# Minibinder designs against a Cellulomonas SAF domain-containing protein

The target is a SAF domain-containing protein from Cellulomonas.

Target sequence: MARGVGQRPHAVVVLARDVPYGATLTEQDLTVGDVALDPTIESIPAEQLEGLVGQVAGATLVVGSVLAPAQVGPAGPPLAGEVLVPLPLEPARMPAGGLTAGDRLLVVDTPAAQAEPPKETPVTLEASVARVGAPDLNGVVVVDLVAAAEDGPALAARAATGRFALVVLPAGEER

Starting binder: SSGFSSEEIARIISQLFEVVVKYYPDVDTDNVFEWLYNIFKKILGIDDDEEAREYAEYIVEQLKKYRKEEAQ

Co-folded model of the target and the binder:
Amino acid sequence: MARGVGQRPHAVVVLARDVPYGATLTEQDLTVGDVALDPTIESIPAEQLEGLVGQVAGATLVVGSVLAPAQVGPAGPPLAGEVLVPLPLEPARMPAGGLTAGDRLLVVDTPAAQAEPPKETPVTLEASVARVGAPDLNGVVVVDLVAAAEDGPALAARAATGRFALVVLPAGEER
Amino acid sequence: SSGFSSEEIARIISQLFEVVVKYYPDVDTDNVFEWLYNIFKKILGIDDDEEAREYAEYIVEQLKKYRKEEAQ
């Protein structure tokens, strides 16, 4: 039996098409690839494929990639260690390109309108978009944000006061 | 290399600059640099330290120009 890069091929679950963060997996999203993998790479045996149908993507999943167990779970966002915080956005605060599930954001603290300008740098939190609601009669959109659980109270405080600015981050590397 | 397109980086730079100019006009530029460097290096995950510094330096230089013009 050969070793090194010659890891023995075995059948693992691979994405048959792109699956957005938070989407429920269907059988059509999944296929089997016969691949040789380094032991440090997490994979799911092909015989477990049916058990994945109905689970939720915990990351943006790209066609042709090997599915790792940490990338799916029985529940959608928020996952273990995360919280979900609703953020109402007035039309003027929505980024021009809009927001969609899986988008990464910085939520940058901003001072109250009548406060003196701060002398310290802003408190900054990371969040991602779980879902974007429909506009109400005034055009307000509620965006469900996901953040690390320890950031939940700070993020909720910003949502309550409206004292934040959003910076839209690029998608980043696959998870 | 960062793995982001030049257009993605330019958009982030623009957004961060606008936040600083609008809300943080009195923060010392050395402190702004450190805040920006941490965003590029740690949050965006830019592996190349000099690349992360270059983006932060660019914003700080634009901020210095903006503040000089406002003082006129």
């Amino acid at each position: 039996m050969a070793r090194g890069v010659g890891q023995r091929p075995h059948a693992v679950v691979v994405l048959a098409r792109d699956v957005p963060y938070g989407a429920t997996l269907t059988e059509q999203d999944l296929t089997v690839g016969d691949v040789a993998l380094d032991p440090t790479i997490e994979s799911i045996p092909a015989e477990q494929l049916e058990g994945l149908v109905g689970q939720v993507a915990g990351a943006t999943l790209v066609v042709g990639s090997v599915l790792a167990p940490a990338q799916v779970g029985p529940a959608g966002p928020p996952l273990a260690g995360e919280v979900l915080v609703p953020l109402p956005l007035e039309p003027a605060r929505m980024p021009a390109g809009g927001l969609t599930a899986g988008d990464r954001l910085l939520v940058v603290d901003t001072p109250a309108a009548q406060a003196e300008p701060p002398k310290e740098t802003p408190v900054t939190l990371e969040a991602s978009v779980a879902r974007v609601g429909a506009p109400d009669l005034n055009g307000v959109v509620v965006v469900d944000l996901v953040a690390a659980a320890e950031d939940g109270p700070a993020l909720a405080a910003r949502a309550a006061t409206g004292r934040f600015a959003l910076v839209v981050l690029p998608a980043g590397e696959e998870r | 290399s960062s793995g982001f397109s030049s257009e993605e980086i330019a958009r982030i730079i623009s957004q961060l600059f606008e936040v600083v100019v609008k809300y943080y006009p009195d923060v010392d530029t050395d402190n702004v640099f450190e805040w920006l460097y941490n965003i590029f290096k740690k949050i965006l995950g830019i592996d190349d330290d000099e690349e992360a510094r270059e983006y932060a330096e660019y914003i700080v230089e634009q901020l210095k120009k903006y503040r000089k013009e406002e003082a006129q």

All structures and outcomes here, including any effect on binding, are computed predictions rather than measurements.

## Design 1: V27H

V27H underperforms the starting design in silico. In a binder loop, Val27 rests against the target's Lys119, Glu120 and Thr121. Histidine adds hydrogen bonds to the backbone of the target's Pro118 and Glu120, but gives up Thr121. The binder's Tyr23 gains the target's Ala165, while its Pro25 and Asp26 come away from the target's Pro117. The new bonds may not repay the lost loop packing.

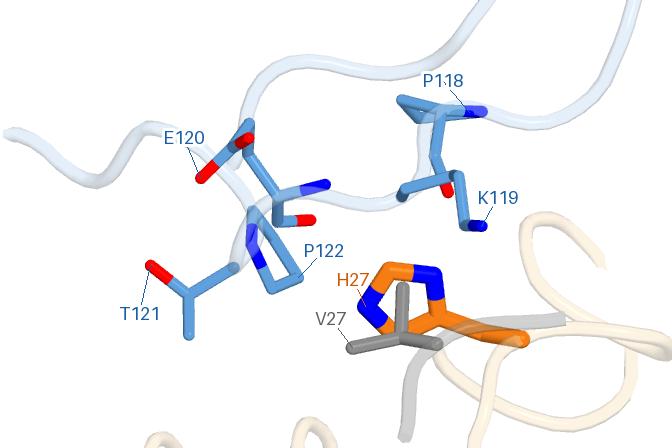
V27H beside target residues Pro118 to Pro122, with the old side chain gray, the new one orange and the target's residues blue. These views use one predicted model apiece and draw its polar contacts as dashes; a bond that most other predictions lack is treated as absent in the text.

## Design 2: F4Y+I43G

With F4Y+I43G, the binder underperforms the start by a wide margin in silico. Originally, its loop residue Phe4 lies against the target's Pro170. Its Ile43, in helix 2, touches the target's Leu106 and Glu126 and makes a backbone hydrogen bond to Arg104. The variant has no reliable predicted placement, so its contacts are unknown. Glycine removes a side chain and tends to loosen helices, but either swap could be responsible.

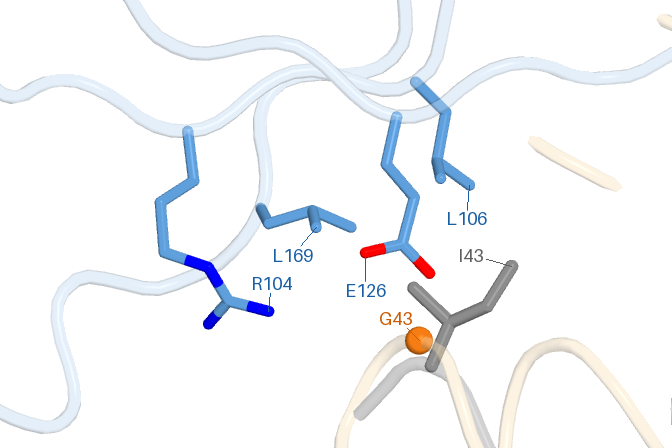
I43G with the target's Arg104, Leu106, Glu126 and Leu169.

## Design 3: L16Q

L16Q heavily underperforms the starting design in silico. Leu16, in the binder's helix 1, meets Val167 on a target strand, and with glutamine the complex cannot be modelled with confidence. A polar amide is probably a poor partner for this hydrophobic spot.

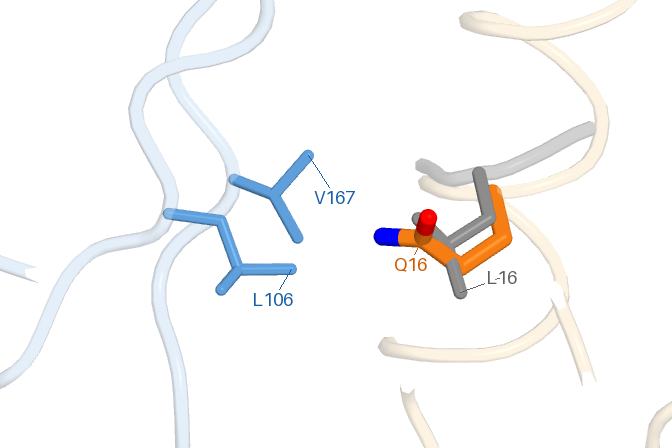
L16Q, laid onto the earlier design's pose, near the target's Leu106 and Val167.

## Design 4: I43G+Q62M

In silico, I43G+Q62M underperforms the start by a long way. The binder's Gly43 only grazes the target's Arg104 and Glu126, losing the backbone hydrogen bond and the Leu106 packing. Binder Trp35 leaves the target's Val108 and gains a hydrogen bond to the Pro122 backbone. Position 62, in helix 3, makes no lasting target contact as either residue. Glycine is the likelier cause, especially after design 2, though it is never tested alone.

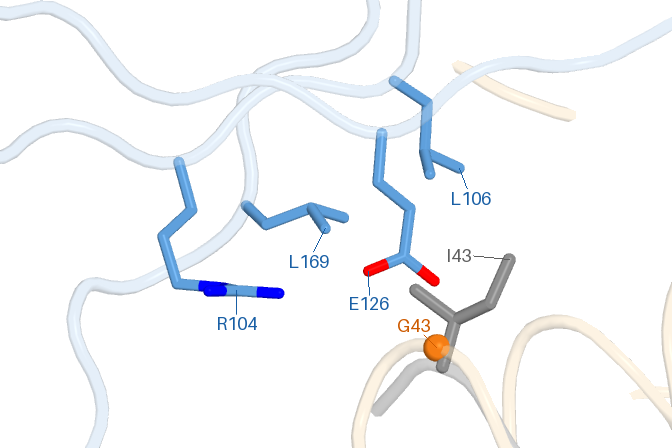
I43G among the target's Arg104, Leu106, Glu126 and Leu169.

## Design 5: L16F+L44F

The pair L16F+L44F greatly underperforms the starting design in silico. Before the swaps, binder Leu16 contacts the target's Val167, and Leu44 in helix 2 contacts the target's Leu169 and Pro170. Afterwards, the binder's position is uncertain. Both sites stay hydrophobic, which suggests that the rings are too bulky or rigid at one or both.

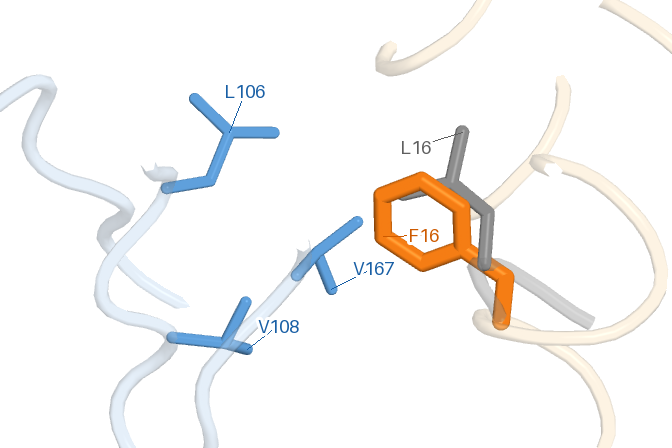
L16F with the target's Leu106, Val108 and Val167.

## Design 6: F4L+E8N

F4L+E8N performs about level with the start in silico. The binder's Leu4 and, in helix 1, Asn8 both touch the target's Pro170, as their predecessors do. Binder Trp35 loses the target's Val108 and Leu44 loses Pro170, at no clear net cost. This edge seems to need neither a ring at 4 nor a charge at 8. The starting design remains the best design so far.

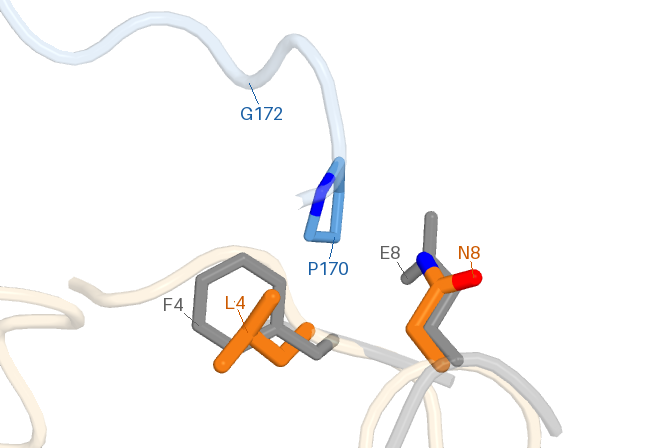
F4L+E8N beside the target's Pro170 and Gly172.

## Design 7: Y23L

Y23L underperforms the start severely in silico. Tyr23, in the binder's helix 1, lies against Thr110 and Pro111 in a target loop. Leucine leaves no dependable model of the complex. Aromatic faces stack well on proline, and a shorter, branched side chain may be unable to supply that fit.

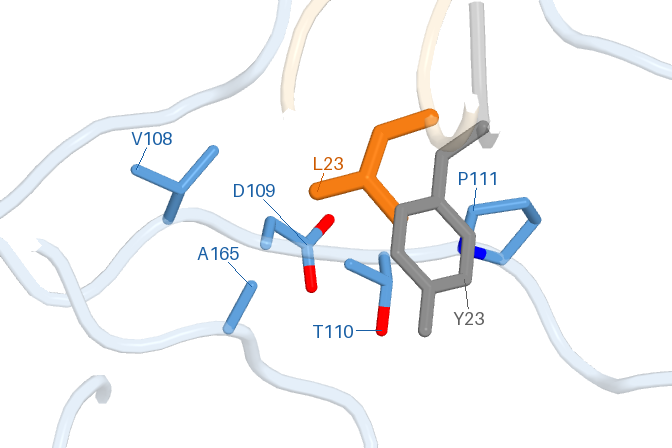
Y23L, laid onto the earlier design's pose, near the target's Val108 to Pro111 and Ala165.

## Design 8: Y23N+V27F

Combining Y23N+V27F gives a binder that greatly underperforms the start in silico. The swaps replace the binder's ring on target Thr110 and Pro111 and its small side chain on target Lys119 to Thr121. No trustworthy arrangement emerges. Design 7 suggests that losing the ring could be enough, although Phe27 may also crowd the target loop.

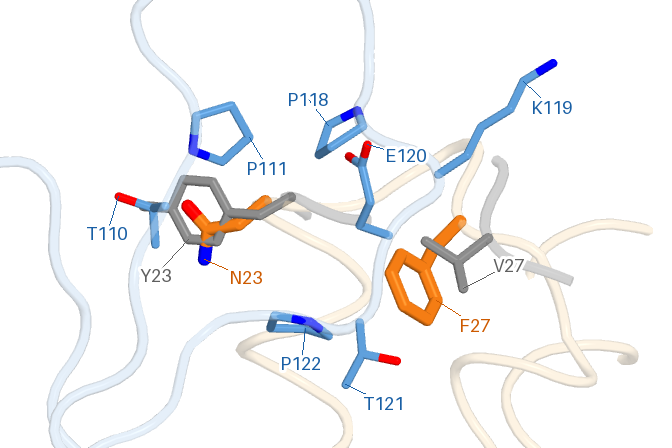
Y23N+V27F with the target's Thr110, Pro111 and Pro118 to Pro122.

## Design 9: N31D+I43T

N31D+I43T outperforms the start in silico and becomes the best design so far. Both sites are in the binder's helix 2. Position 31 only brushes the target's Thr121, before and after. Thr43 lets go of the target's Leu106 but keeps Glu126 and the backbone hydrogen bond to Arg104. Binder Trp35 loses the target's Val108 and trades its hydrogen bond to Thr124 for packing.

A small polar side chain may suit the charged neighbors of position 43, and aspartate may stabilize its helix. Neither swap can be credited separately, and both carry forward.

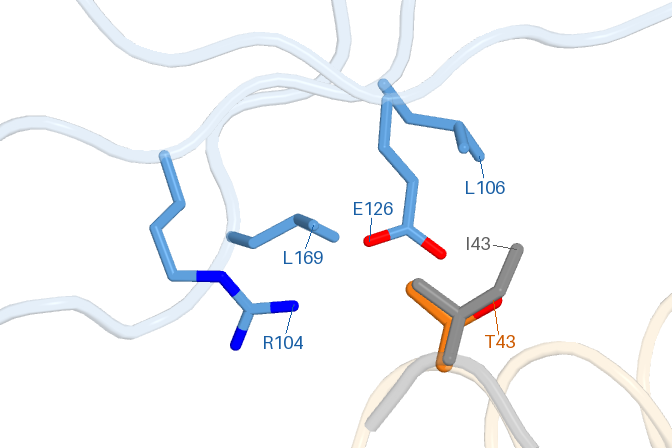
I43T with the target's Arg104, Leu106, Glu126 and Leu169.

## Design 10: D31H

Made on design 9, D31H underperforms it in silico. Like aspartate, the binder's His31 hardly reaches the target's Thr121, and the only contact change is binder Phe4 gaining the target's Gly172. The contacts do not explain the drop. Asp31 stays.

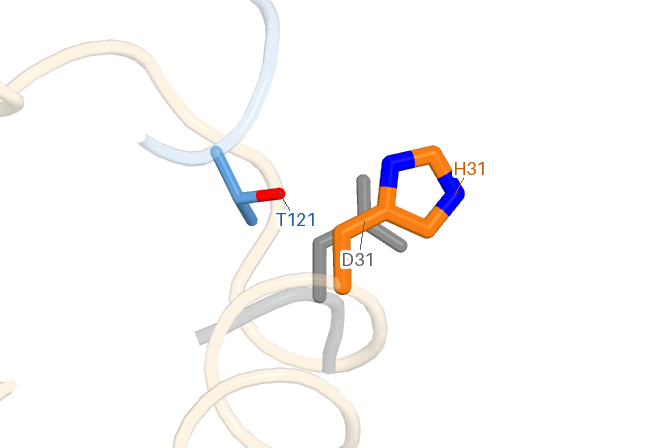
D31H near the target's Thr121.

## Design 11: Y23F

Y23F roughly matches the best design so far in silico. The binder's Phe23 covers the target's Thr110 and Pro111 as tyrosine does, so the hydroxyl appears dispensable. Design 9 is kept.

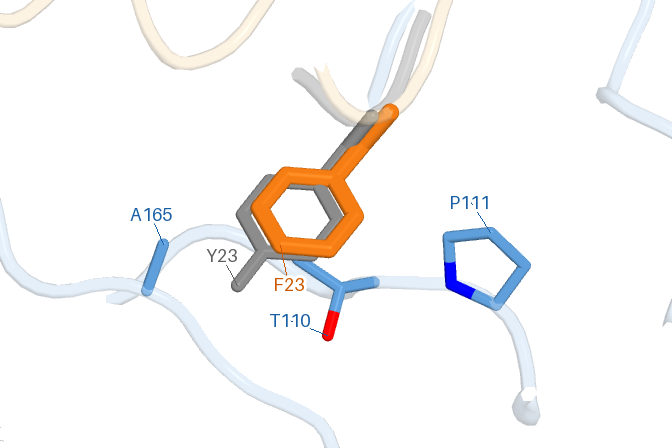
Y23F with the target's Thr110, Pro111 and Ala165.

## Design 12: Y23W

In silico, Y23W also comes out about even with design 9. The larger ring keeps the target's Thr110 and Pro111 without adding a partner. Taken with the leucine result, this suggests that binder position 23 needs an aromatic face, with some freedom in size. Tyr23 stays.

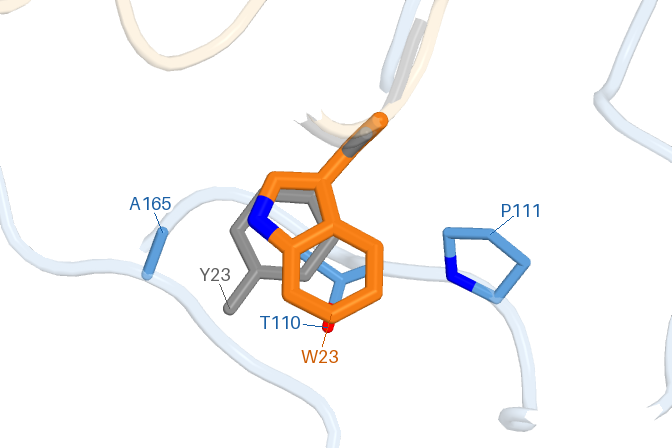
Y23W with the target's Thr110, Pro111 and Ala165.

## Design 13: Q15F+W35R

Q15F+W35R underperforms the best design so far by a large margin in silico. In the binder's helix 1, Gln15 touches the target's Val167 and hydrogen-bonds to the Val168 backbone. In helix 2, Trp35 spreads over the target's Thr121, Pro122 and Thr124. The variant cannot be placed reliably. Phenylalanine's side chain cannot make that hydrogen bond, and arginine replaces a broad ring with a flexible, charged chain, so either could be at fault.

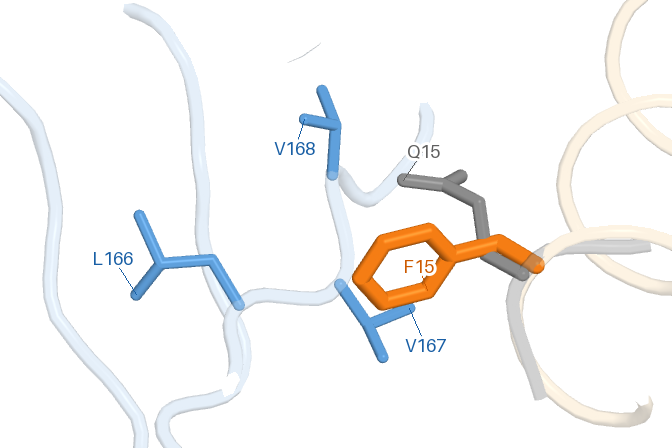
Q15F, laid onto the earlier design's pose, beside the target's Leu166, Val167 and Val168.

## Design 14: L44F

On its own, L44F strongly underperforms design 9 in silico. The binder's Phe44 still touches the target's Leu169, and Thr43 now does too. The losses fall on the binder's helix 1: Gln15 drops its hydrogen bond to the target's Val168, Leu16 leaves Val167, and Val19 leaves Val108. The larger ring plausibly levers that helix off the target's strands, which could also account for design 5.

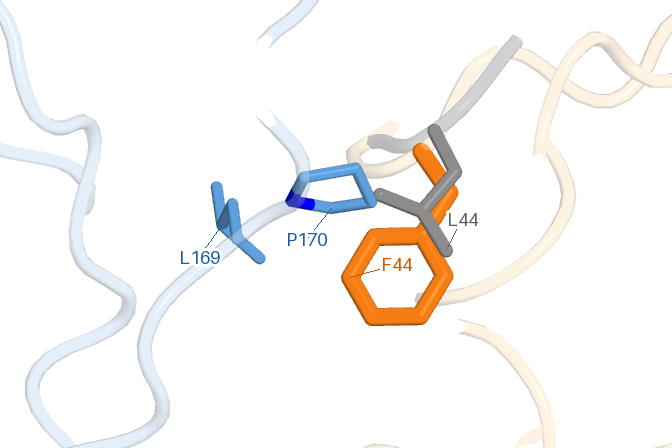
L44F with the target's Leu169 and Pro170.

## Design 15: I12E

I12E outperforms design 9 in silico, making it the best design so far. In the binder's helix 1, Ile12 touches the target's Pro170. Glutamate keeps that contact and reaches the target's Leu169, which binder Thr43 also picks up. No salt bridge appears, so the gain may come from packing by glutamate's carbon chain.

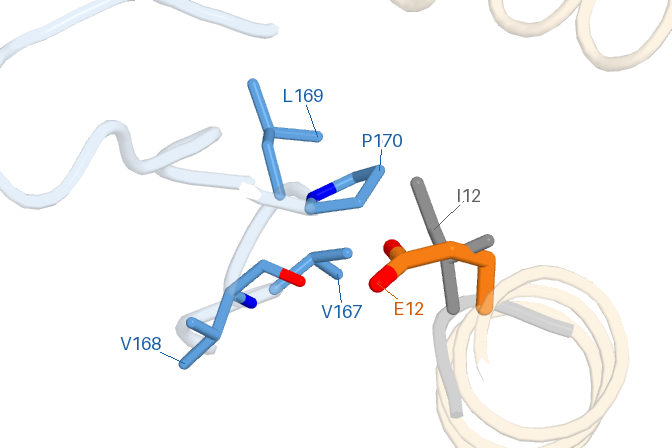
I12E beside the target's Val167 to Pro170.

## Design 16: E12V+V32L

Against design 15, E12V+V32L outperforms in silico, and both swaps are kept. The binder's Val12 holds the target's Pro170 but gives up Leu169, as does Thr43, so those Leu169 contacts seem inessential. Position 32, in helix 2, only skims the target's Thr121 as either residue.

Elsewhere, the binder's Gln15, Val19 and Tyr24 gain packing on the target's Val168, Ala165 and Pro111 respectively, while Val27 loses Glu120. Helix 1 may be seating more closely, but the contributions of the two swaps cannot be separated.

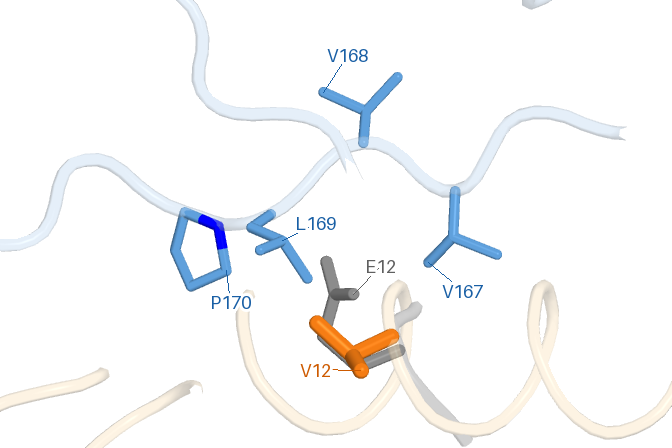
E12V beside the target's Val167 to Pro170.

## The resulting binder

Design 16 is the best overall. It carries I12V+N31D+V32L+I43T, far outperforms the start in silico, and has a confidently predicted interface.

Final sequence: SSGFSSEEIARVISQLFEVVVKYYPDVDTDDLFEWLYNIFKKTLGIDDDEEAREYAEYIVEQLKKYRKEEAQ

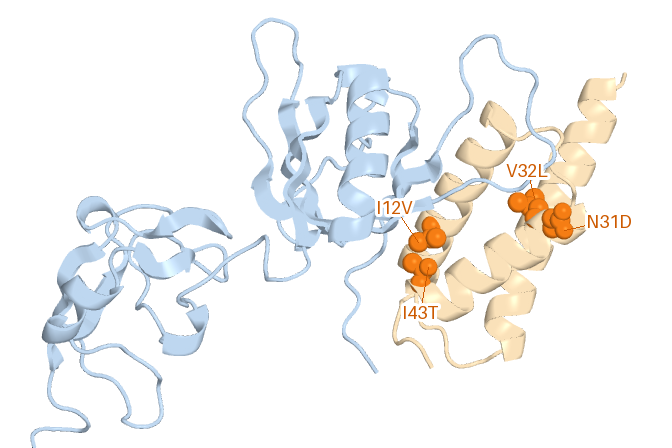
The whole final complex, with the target pale blue, the binder pale orange and the side chains that differ from the start as orange spheres.

## What the predictions favor

Along helix 1, the predictions favor an aromatic residue at binder position 23 over the target's Thr110 and Pro111, leucine at 16 against Val167, and glutamine at 15 bonding to the Val168 backbone. The binder's Val19, Tyr24 and Ile39 also sit in the interface but are untested. Binder positions 4, 8 and 12, around the target's Pro170, tolerate more variety.

In the binder's loop and helix 2, the favored arrangement has compact Val27 by the target's Lys119 and Thr121, Trp35 over Pro122 and Thr124, and Leu44 against Leu169 and Pro170. It also pairs Thr43, beside the target's Arg104 and Glu126, with Asp31 at the rim. Support for Gln15, Trp35, Thr43 and Leu32 comes only from paired swaps.

The predictions argue against glutamine at binder position 16, a non-aromatic residue at 23, histidine at 27 or 31, phenylalanine at 44 and, probably, glycine at 43.